# Side-chain recognition between a nanobody and a Helicobacter DUF2443 protein

The target, a DUF2443 domain-containing protein from Helicobacter: MLQRIDQMTQEMENAKLELQIALNLVGLSMQEYIMIKRGAQDLPESVSLWALEEVNQRAEQLKHHLDRLNRLKKELFVF

The starting binder, a 125-residue nanobody (VHH): EVQLVESGGGVVQPGRSLRLSCAASGFTISEYSMHWVRQAPGKGLEWIGNIGDDGSTDYNPSLKSLVTISRDDSTNTLYLQMNSLRAEDTAIYYCARGFSSPDDEESIILFLDSWGKGTLVTVSS

Computed backbone of the complex, before any changes:
Amino acid sequence: MLQRIDQMTQEMENAKLELQIALNLVGLSMQEYIMIKRGAQDLPESVSLWALEEVNQRAEQLKHHLDRLNRLKKELFVF
Amino acid sequence: EVQLVESGGGVVQPGRSLRLSCAASGFTISEYSMHWVRQAPGKGLEWIGNIGDDGSTDYNPSLKSLVTISRDDSTNTLYLQMNSLRAEDTAIYYCARGFSSPDDEESIILFLDSWGKGTLVTVSS
Repeated sequence: MLQRIDQMTQEMENAKLELQIALNLVGLSMQEYIMIKRGAQDLPESVSLWALEEVNQRAEQLKHHLDRLNRLKKELFVF
Repeated sequence: EVQLVESGGGVVQPGRSLRLSCAASGFTISEYSMHWVRQAPGKGLEWIGNIGDDGSTDYNPSLKSLVTISRDDSTNTLYLQMNSLRAEDTAIYYCARGFSSPDDEESIILFLDSWGKGTLVTVSS
């Protein structure tokens, strides 16, 4: 169980790094990306929809790993 | 349909207290982690804190002595109590739905999946 948590944490940290790299490549900060996702800021014209989709895929990967960790933590508290 | 509607904002004098409300519909707030986030003029989003589905609270360390988050499950309403308000607390205050995570502030904010429109608090003499 603890070994599983450590592995999933590392996978989550790797996904977080990949998201940061993707953001850096397109020239968006995390704050800007969040505001764009919320619809509170327009996508800069310098960022193509294709480039944004690459960032979206990395964010979805991170979400997947966070969801897995949350499920495992809930299992520990159920027992 | 999930909706969050903040209220209670307005103009308030420095040193005063203010309680913001967030009425939720389309879901049960006690089943989620509920969060408060603010954005001061010209600044980025700042996480204030949350109340988890187990009722536990966690706060931004820089704001911990000034704020209290609570909820009323019978009215499905989230609250933010703010004390000793200062000019730098002028911001739009948002409530949002998420899940509890021990991640950093930006990771928490990134995955808040439902946001209210915000309520403006202006601290001015």

Residues are numbered sequentially along each chain, not by an antibody scheme.

The site is helical, and the nanobody meets it mainly through its CDR3 loop. Binder F99 rests on target L66, and F111 on L62, K63 and L66. Binder E106, I109 and L110 together cover target M30, Y33, I34 and K37, while D104 forms a salt bridge with target K16. In the binder framework, L45 touches target M35 and makes a backbone hydrogen bond to Q31, and W115 lies against target R38.

All structures and outcomes here are computed, not measured. Each candidate is made from, and compared with, the best design so far, called the parent sequence. Substitutions are always in the binder.

## F99D

Aspartate replaces the CDR3 phenylalanine that rests on target L66. The substitution is predicted to boost binding greatly and enters the parent sequence. D99 forms a salt bridge with target K63, and binder P102 now covers L66, so the loop probably gains a charge pair without leaving the leucine bare.

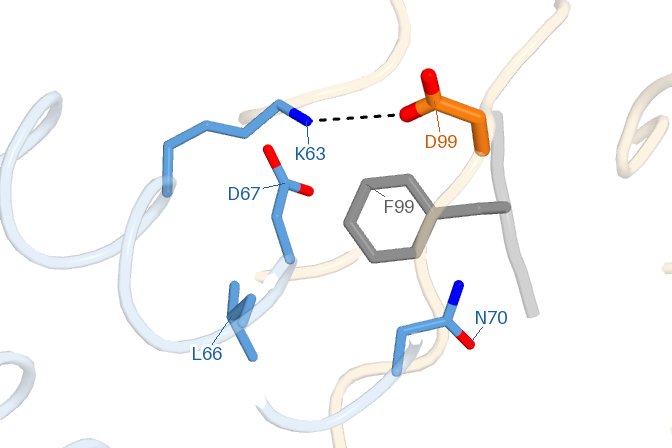
F99D with target K63, L66, D67 and N70; in close-ups the old side chain is gray, the new one orange and the target's residues blue. Each close-up shows one of several predicted models, with close polar atoms joined by dashes; a bond that most other predictions lack is treated as absent in the text.

## D103R + F111W

In CDR3, D103 has no lasting target contact, whereas F111 now sits against target A59, L62, K63 and L66. The candidate ranks far lower, and the model cannot place it reliably. Either the charge reversal or the larger ring could be responsible.

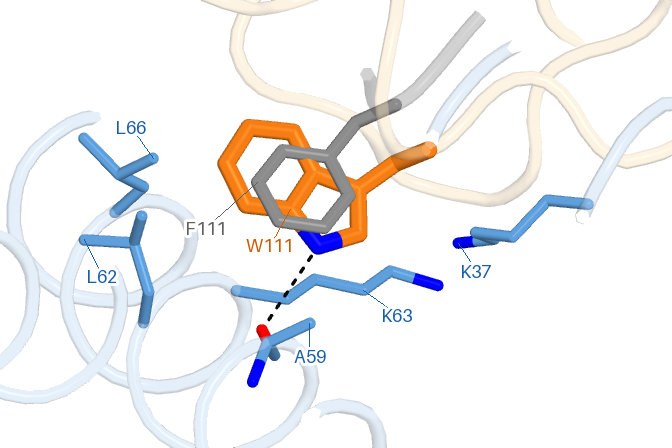
F111W with target K37, A59, L62, K63 and L66.

## D99Y

Tyrosine takes the place of the aspartate paired with target K63. By the model, this candidate is far less likely to bind, and its docking is uncertain. Both aromatic residues trail aspartate here, suggesting that a small, negative side chain suits the neighboring lysine.

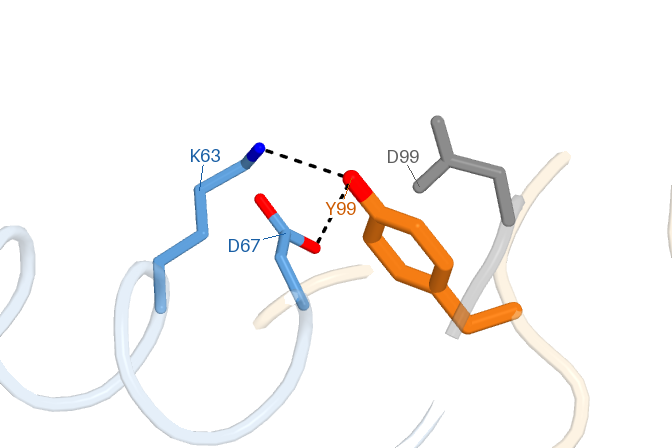
D99Y with target K63 and D67.

## I109W

CDR3 residue I109, which leans on target I34, becomes tryptophan. This is predicted to impair binding. W109 still reaches I34, but its neighbors shift: binder E106 loses target M30, L110 trades Y33 and I34 for L62, and F111 picks up D67. The bulky indole seems to be accommodated at the expense of nearby packing.

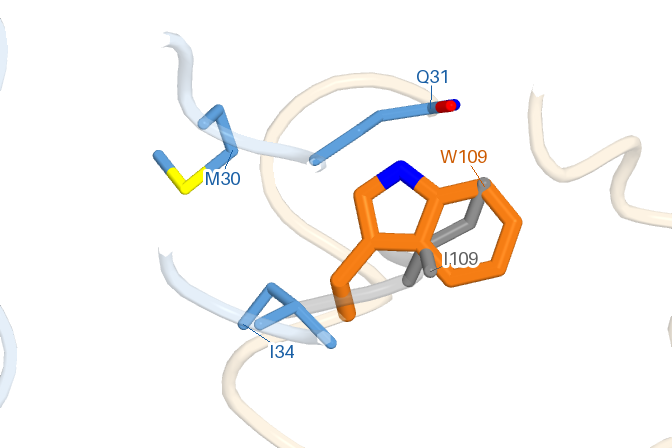
I109W with target M30, Q31 and I34.

## P102R

Arginine replaces the CDR3 proline lying on target L66. Predicted binding is essentially unchanged, and the parent sequence keeps proline. R102 finds no consistent partner, which suggests that the proline's contact is worth little.

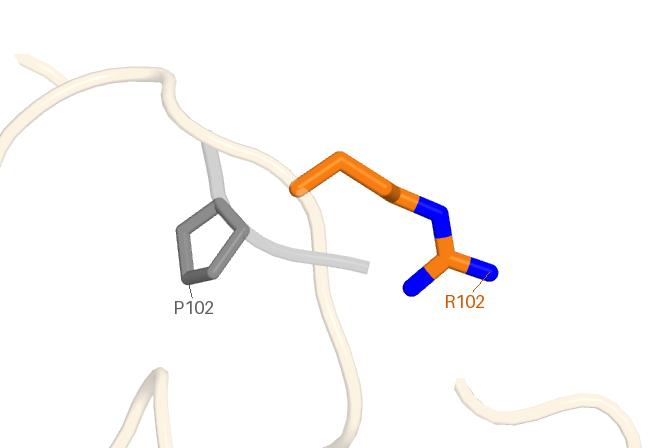
P102R, with the old binder laid onto the new pose and no target residue close enough to draw.

## L110I + F111W

Two adjacent CDR3 residues change: L110, which touches target Y33, I34 and K37, and F111, which touches A59, L62, K63 and L66. The pair is predicted to diminish binding sharply, and no dependable complex emerges. Both side chains remain hydrophobic, so shape is the likely problem, although this candidate cannot separate the two effects.

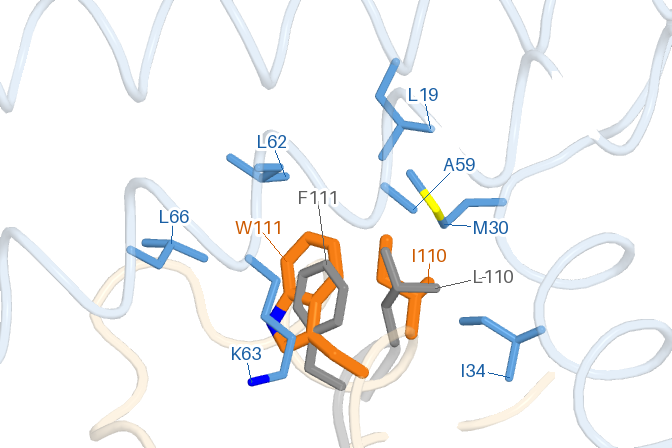
L110I + F111W with target L19, M30, I34, A59, L62, K63 and L66.

## D104Q

The CDR3 aspartate that pairs with target K16 becomes glutamine. The candidate ranks lower. Q104 only grazes K16, and binder E106 loses target M30. A neutral amide can form hydrogen bonds, but it apparently cannot replace the attraction between opposite charges.

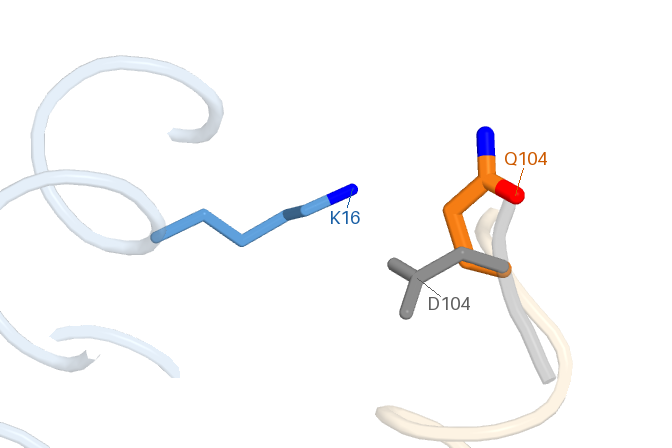
D104Q with target K16.

## I109Y

Tyrosine replaces the isoleucine beside target I34. The model makes this candidate much less likely to bind and finds no trustworthy arrangement for it. Aromatic rings appear ill suited to this position, but neither size nor contacts explain why tyrosine fares worse than tryptophan.

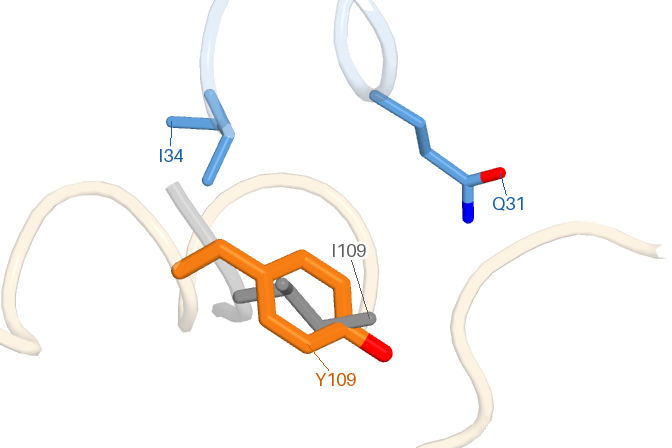
I109Y with target Q31 and I34.

## S100Y

S100 in CDR3, which only brushes target D67 and N70, becomes tyrosine. The substitution is predicted to diminish binding. Y100 hydrogen-bonds to target K63 and D67 and lies against L66, D67 and N70, but the salt bridge from binder D99 to K63 disappears. The new contacts probably fail to repay the loss of that charge pair.

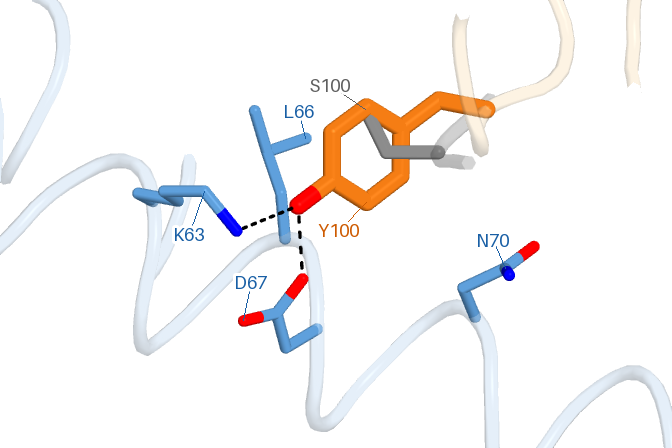
S100Y with target K63, L66, D67 and N70.

## D104Y

Tyrosine stands in for D104, the salt-bridge partner of target K16. This candidate is less likely to bind, by the model. The ring settles against target M12 and L66, and binder E106 again loses M30. Two quite different neutral replacements now point to the value of a negative charge at 104.

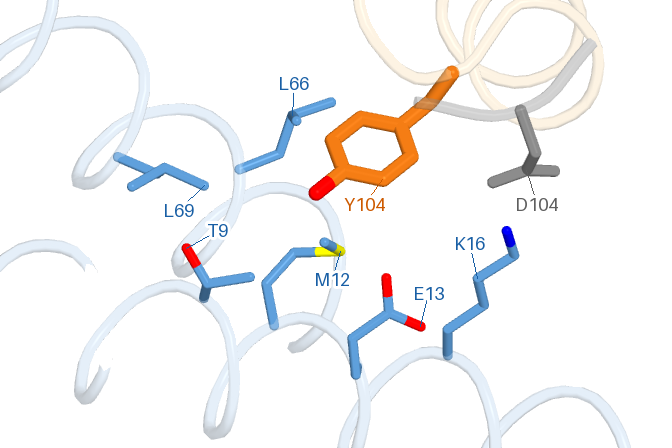
D104Y with target T9, M12, E13, K16, L66 and L69.

## F111Y

A hydroxyl is added to the ring that sits among target A59, L62, K63 and L66. It is predicted to impair binding severely, leaving the nanobody's placement unresolved. The largely nonpolar site may lack room for the extra atom, or a partner to offset the cost of burying it.

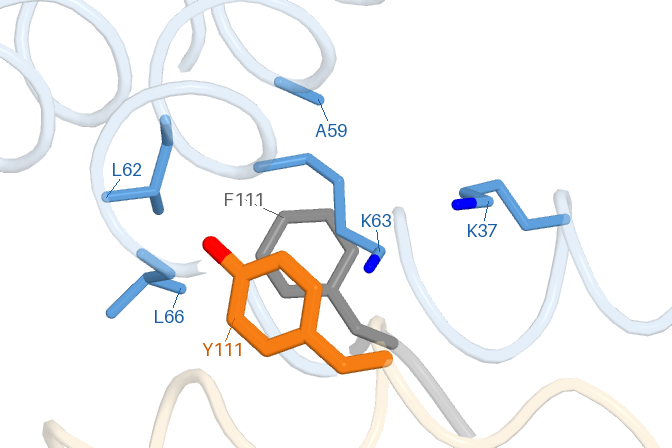
F111Y, laid onto the earlier design's pose, with target K37, A59, L62, K63 and L66.

## S101G + L110F

In CDR3, S101 makes glancing contact with target N70, while L110 rests on Y33, I34 and K37. With both replaced, the candidate ranks far lower and yields no reliable structure of the complex. Glycine may loosen the loop, or phenylalanine may crowd the interface, or both.

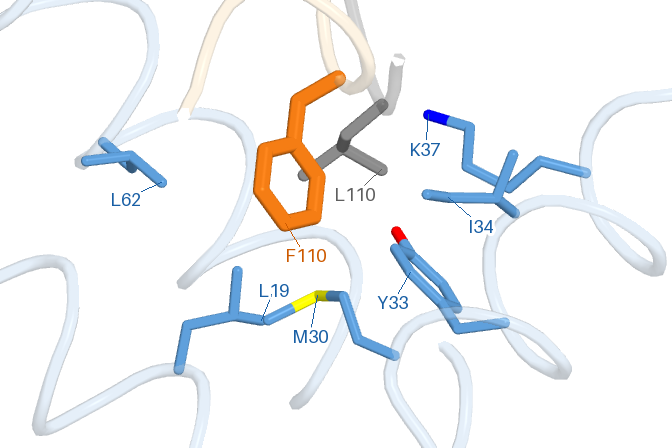
L110F with target L19, M30, Y33, I34, K37 and L62.

## F111W

Here tryptophan alone replaces the phenylalanine against target A59, L62, K63 and L66. Binding is predicted to diminish greatly, again without a dependable docking. This substitution would thus suffice to explain both earlier pairs containing it, though their other changes are not thereby shown to be harmless. Together with F111Y, it suggests a site closely fitted to phenylalanine.

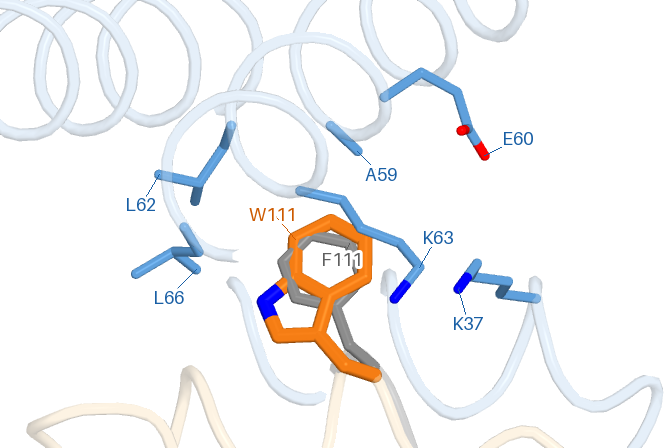
F111W with target K37, A59, E60, L62, K63 and L66.

## S107L

Leucine replaces a CDR3 serine that just reaches target K16 and L62. The change is predicted to improve binding and joins the parent sequence. L107 lies against K16. Lysine carries its charge on a long hydrocarbon stem, which plausibly offers leucine a surface that the small, polar serine cannot use.

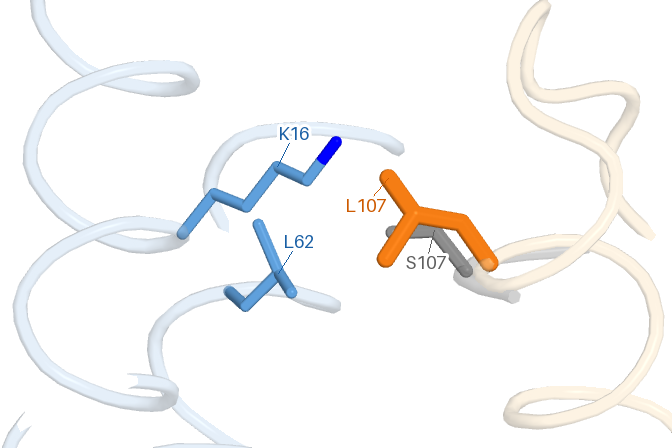
S107L with target K16 and L62.

## D58N + P102Y

D58 in CDR2 has no persistent target contact, and P102 in CDR3 rests on target L66. The double substitution ranks higher and becomes the parent sequence. Y102 keeps L66, adds N70 and hydrogen-bonds to D67, while binder S101 gains a backbone hydrogen bond to target N70. N58 remains without a steady partner, so tyrosine is the likelier contributor, but neither change is tested alone.

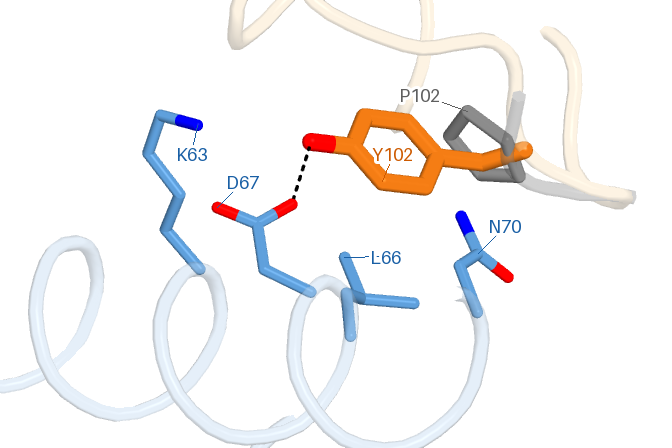
P102Y with target K63, L66, D67 and N70.

## I109L

The isoleucine on target I34 is exchanged for its isomer, leucine. By the model, the candidate is more likely to bind, and the substitution is carried forward. L109 only skims target Q31 and I34, yet binder Y102 gains a hydrogen bond to K63. The benefit may be indirect, with leucine letting the loop settle in a way that β-branched isoleucine and the aromatic residues do not.

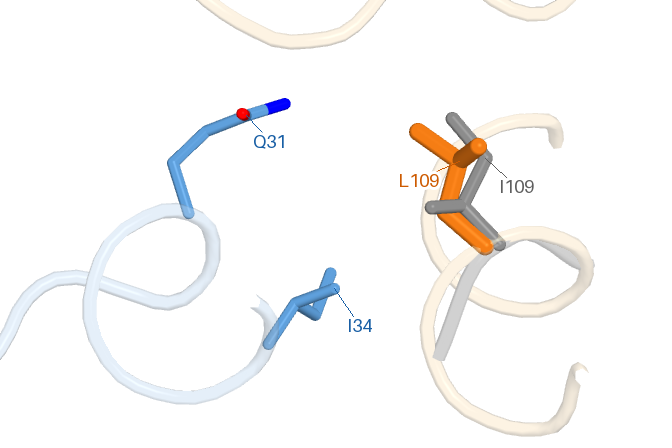
I109L with target Q31 and I34.

## L110F

L110 now lies on target M30, Y33 and I34 and makes a backbone hydrogen bond to K37. Replacing it with phenylalanine is predicted to impair binding strongly. F110 retains these contacts and adds target L19 and A59, and binder L45 gains packing against Q31 and I34, but Y102 loses its bond to K63. The contacts alone do not explain so large a drop; the ring may strain the fit.

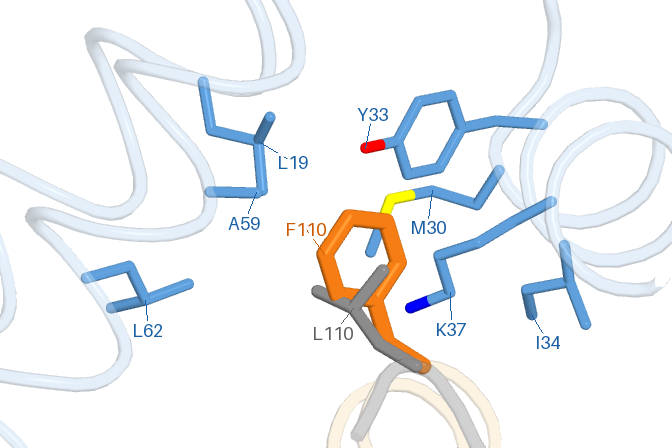
L110F with target L19, M30, Y33, I34, K37, A59 and L62.

## Y102L

Leucine replaces the tyrosine that covers target L66 and hydrogen-bonds to K63 and D67. The candidate ranks lower. L102 preserves only the L66 contact, much as proline did. Since arginine also brought no gain, tyrosine's advantage probably lies in a ring that holds a hydroxyl within reach of both charged residues.

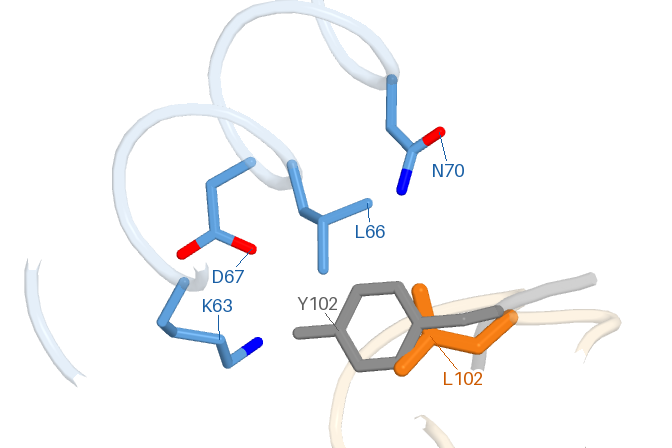
Y102L with target K63, L66, D67 and N70.

## D58N + F99D + P102Y + S107L + I109L

The best design of the series carries these five substitutions: EVQLVESGGGVVQPGRSLRLSCAASGFTISEYSMHWVRQAPGKGLEWIGNIGDDGSTNYNPSLKSLVTISRDDSTNTLYLQMNSLRAEDTAIYYCARGDSSYDDEELILLFLDSWGKGTLVTVSS

It ranks far higher than the starting nanobody, and its interface is predicted with confidence.

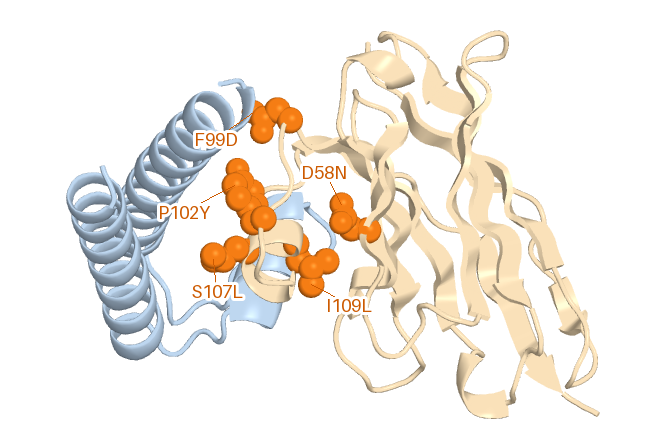
The whole final complex, with the target pale blue, the binder pale orange and the side chains that differ from the start as orange spheres.

## What this target wants from a binder

The predictions favor a CDR3 with closely fitted hydrophobic residues flanked by charge pairs. At the center, they prefer leucine at binder position 110, against target M30, Y33 and I34, and phenylalanine at 111, against A59, L62, K63 and L66. Binder E106 on target M30, L45 at Q31 and M35, and W115 on R38 extend the interface, though none was varied.

Aspartate is favored at binder positions 99 and 104, opposite target K63 and K16, even though D99 ends up near the like-charged D67. Tyrosine suits 102, where it combines packing with hydrogen bonds. Leucine is preferred at 109, despite its light contact, and at 107, where it rests on target L66 rather than K16 in the final model.

The predictions disfavor enlarging F111, neutralizing D104, and placing aromatic rings at 99, 100, 109 or 110. Extra contacts are a poor guide on their own: S100Y and L110F both add them, yet each loses a polar interaction with target K63 and ranks lower.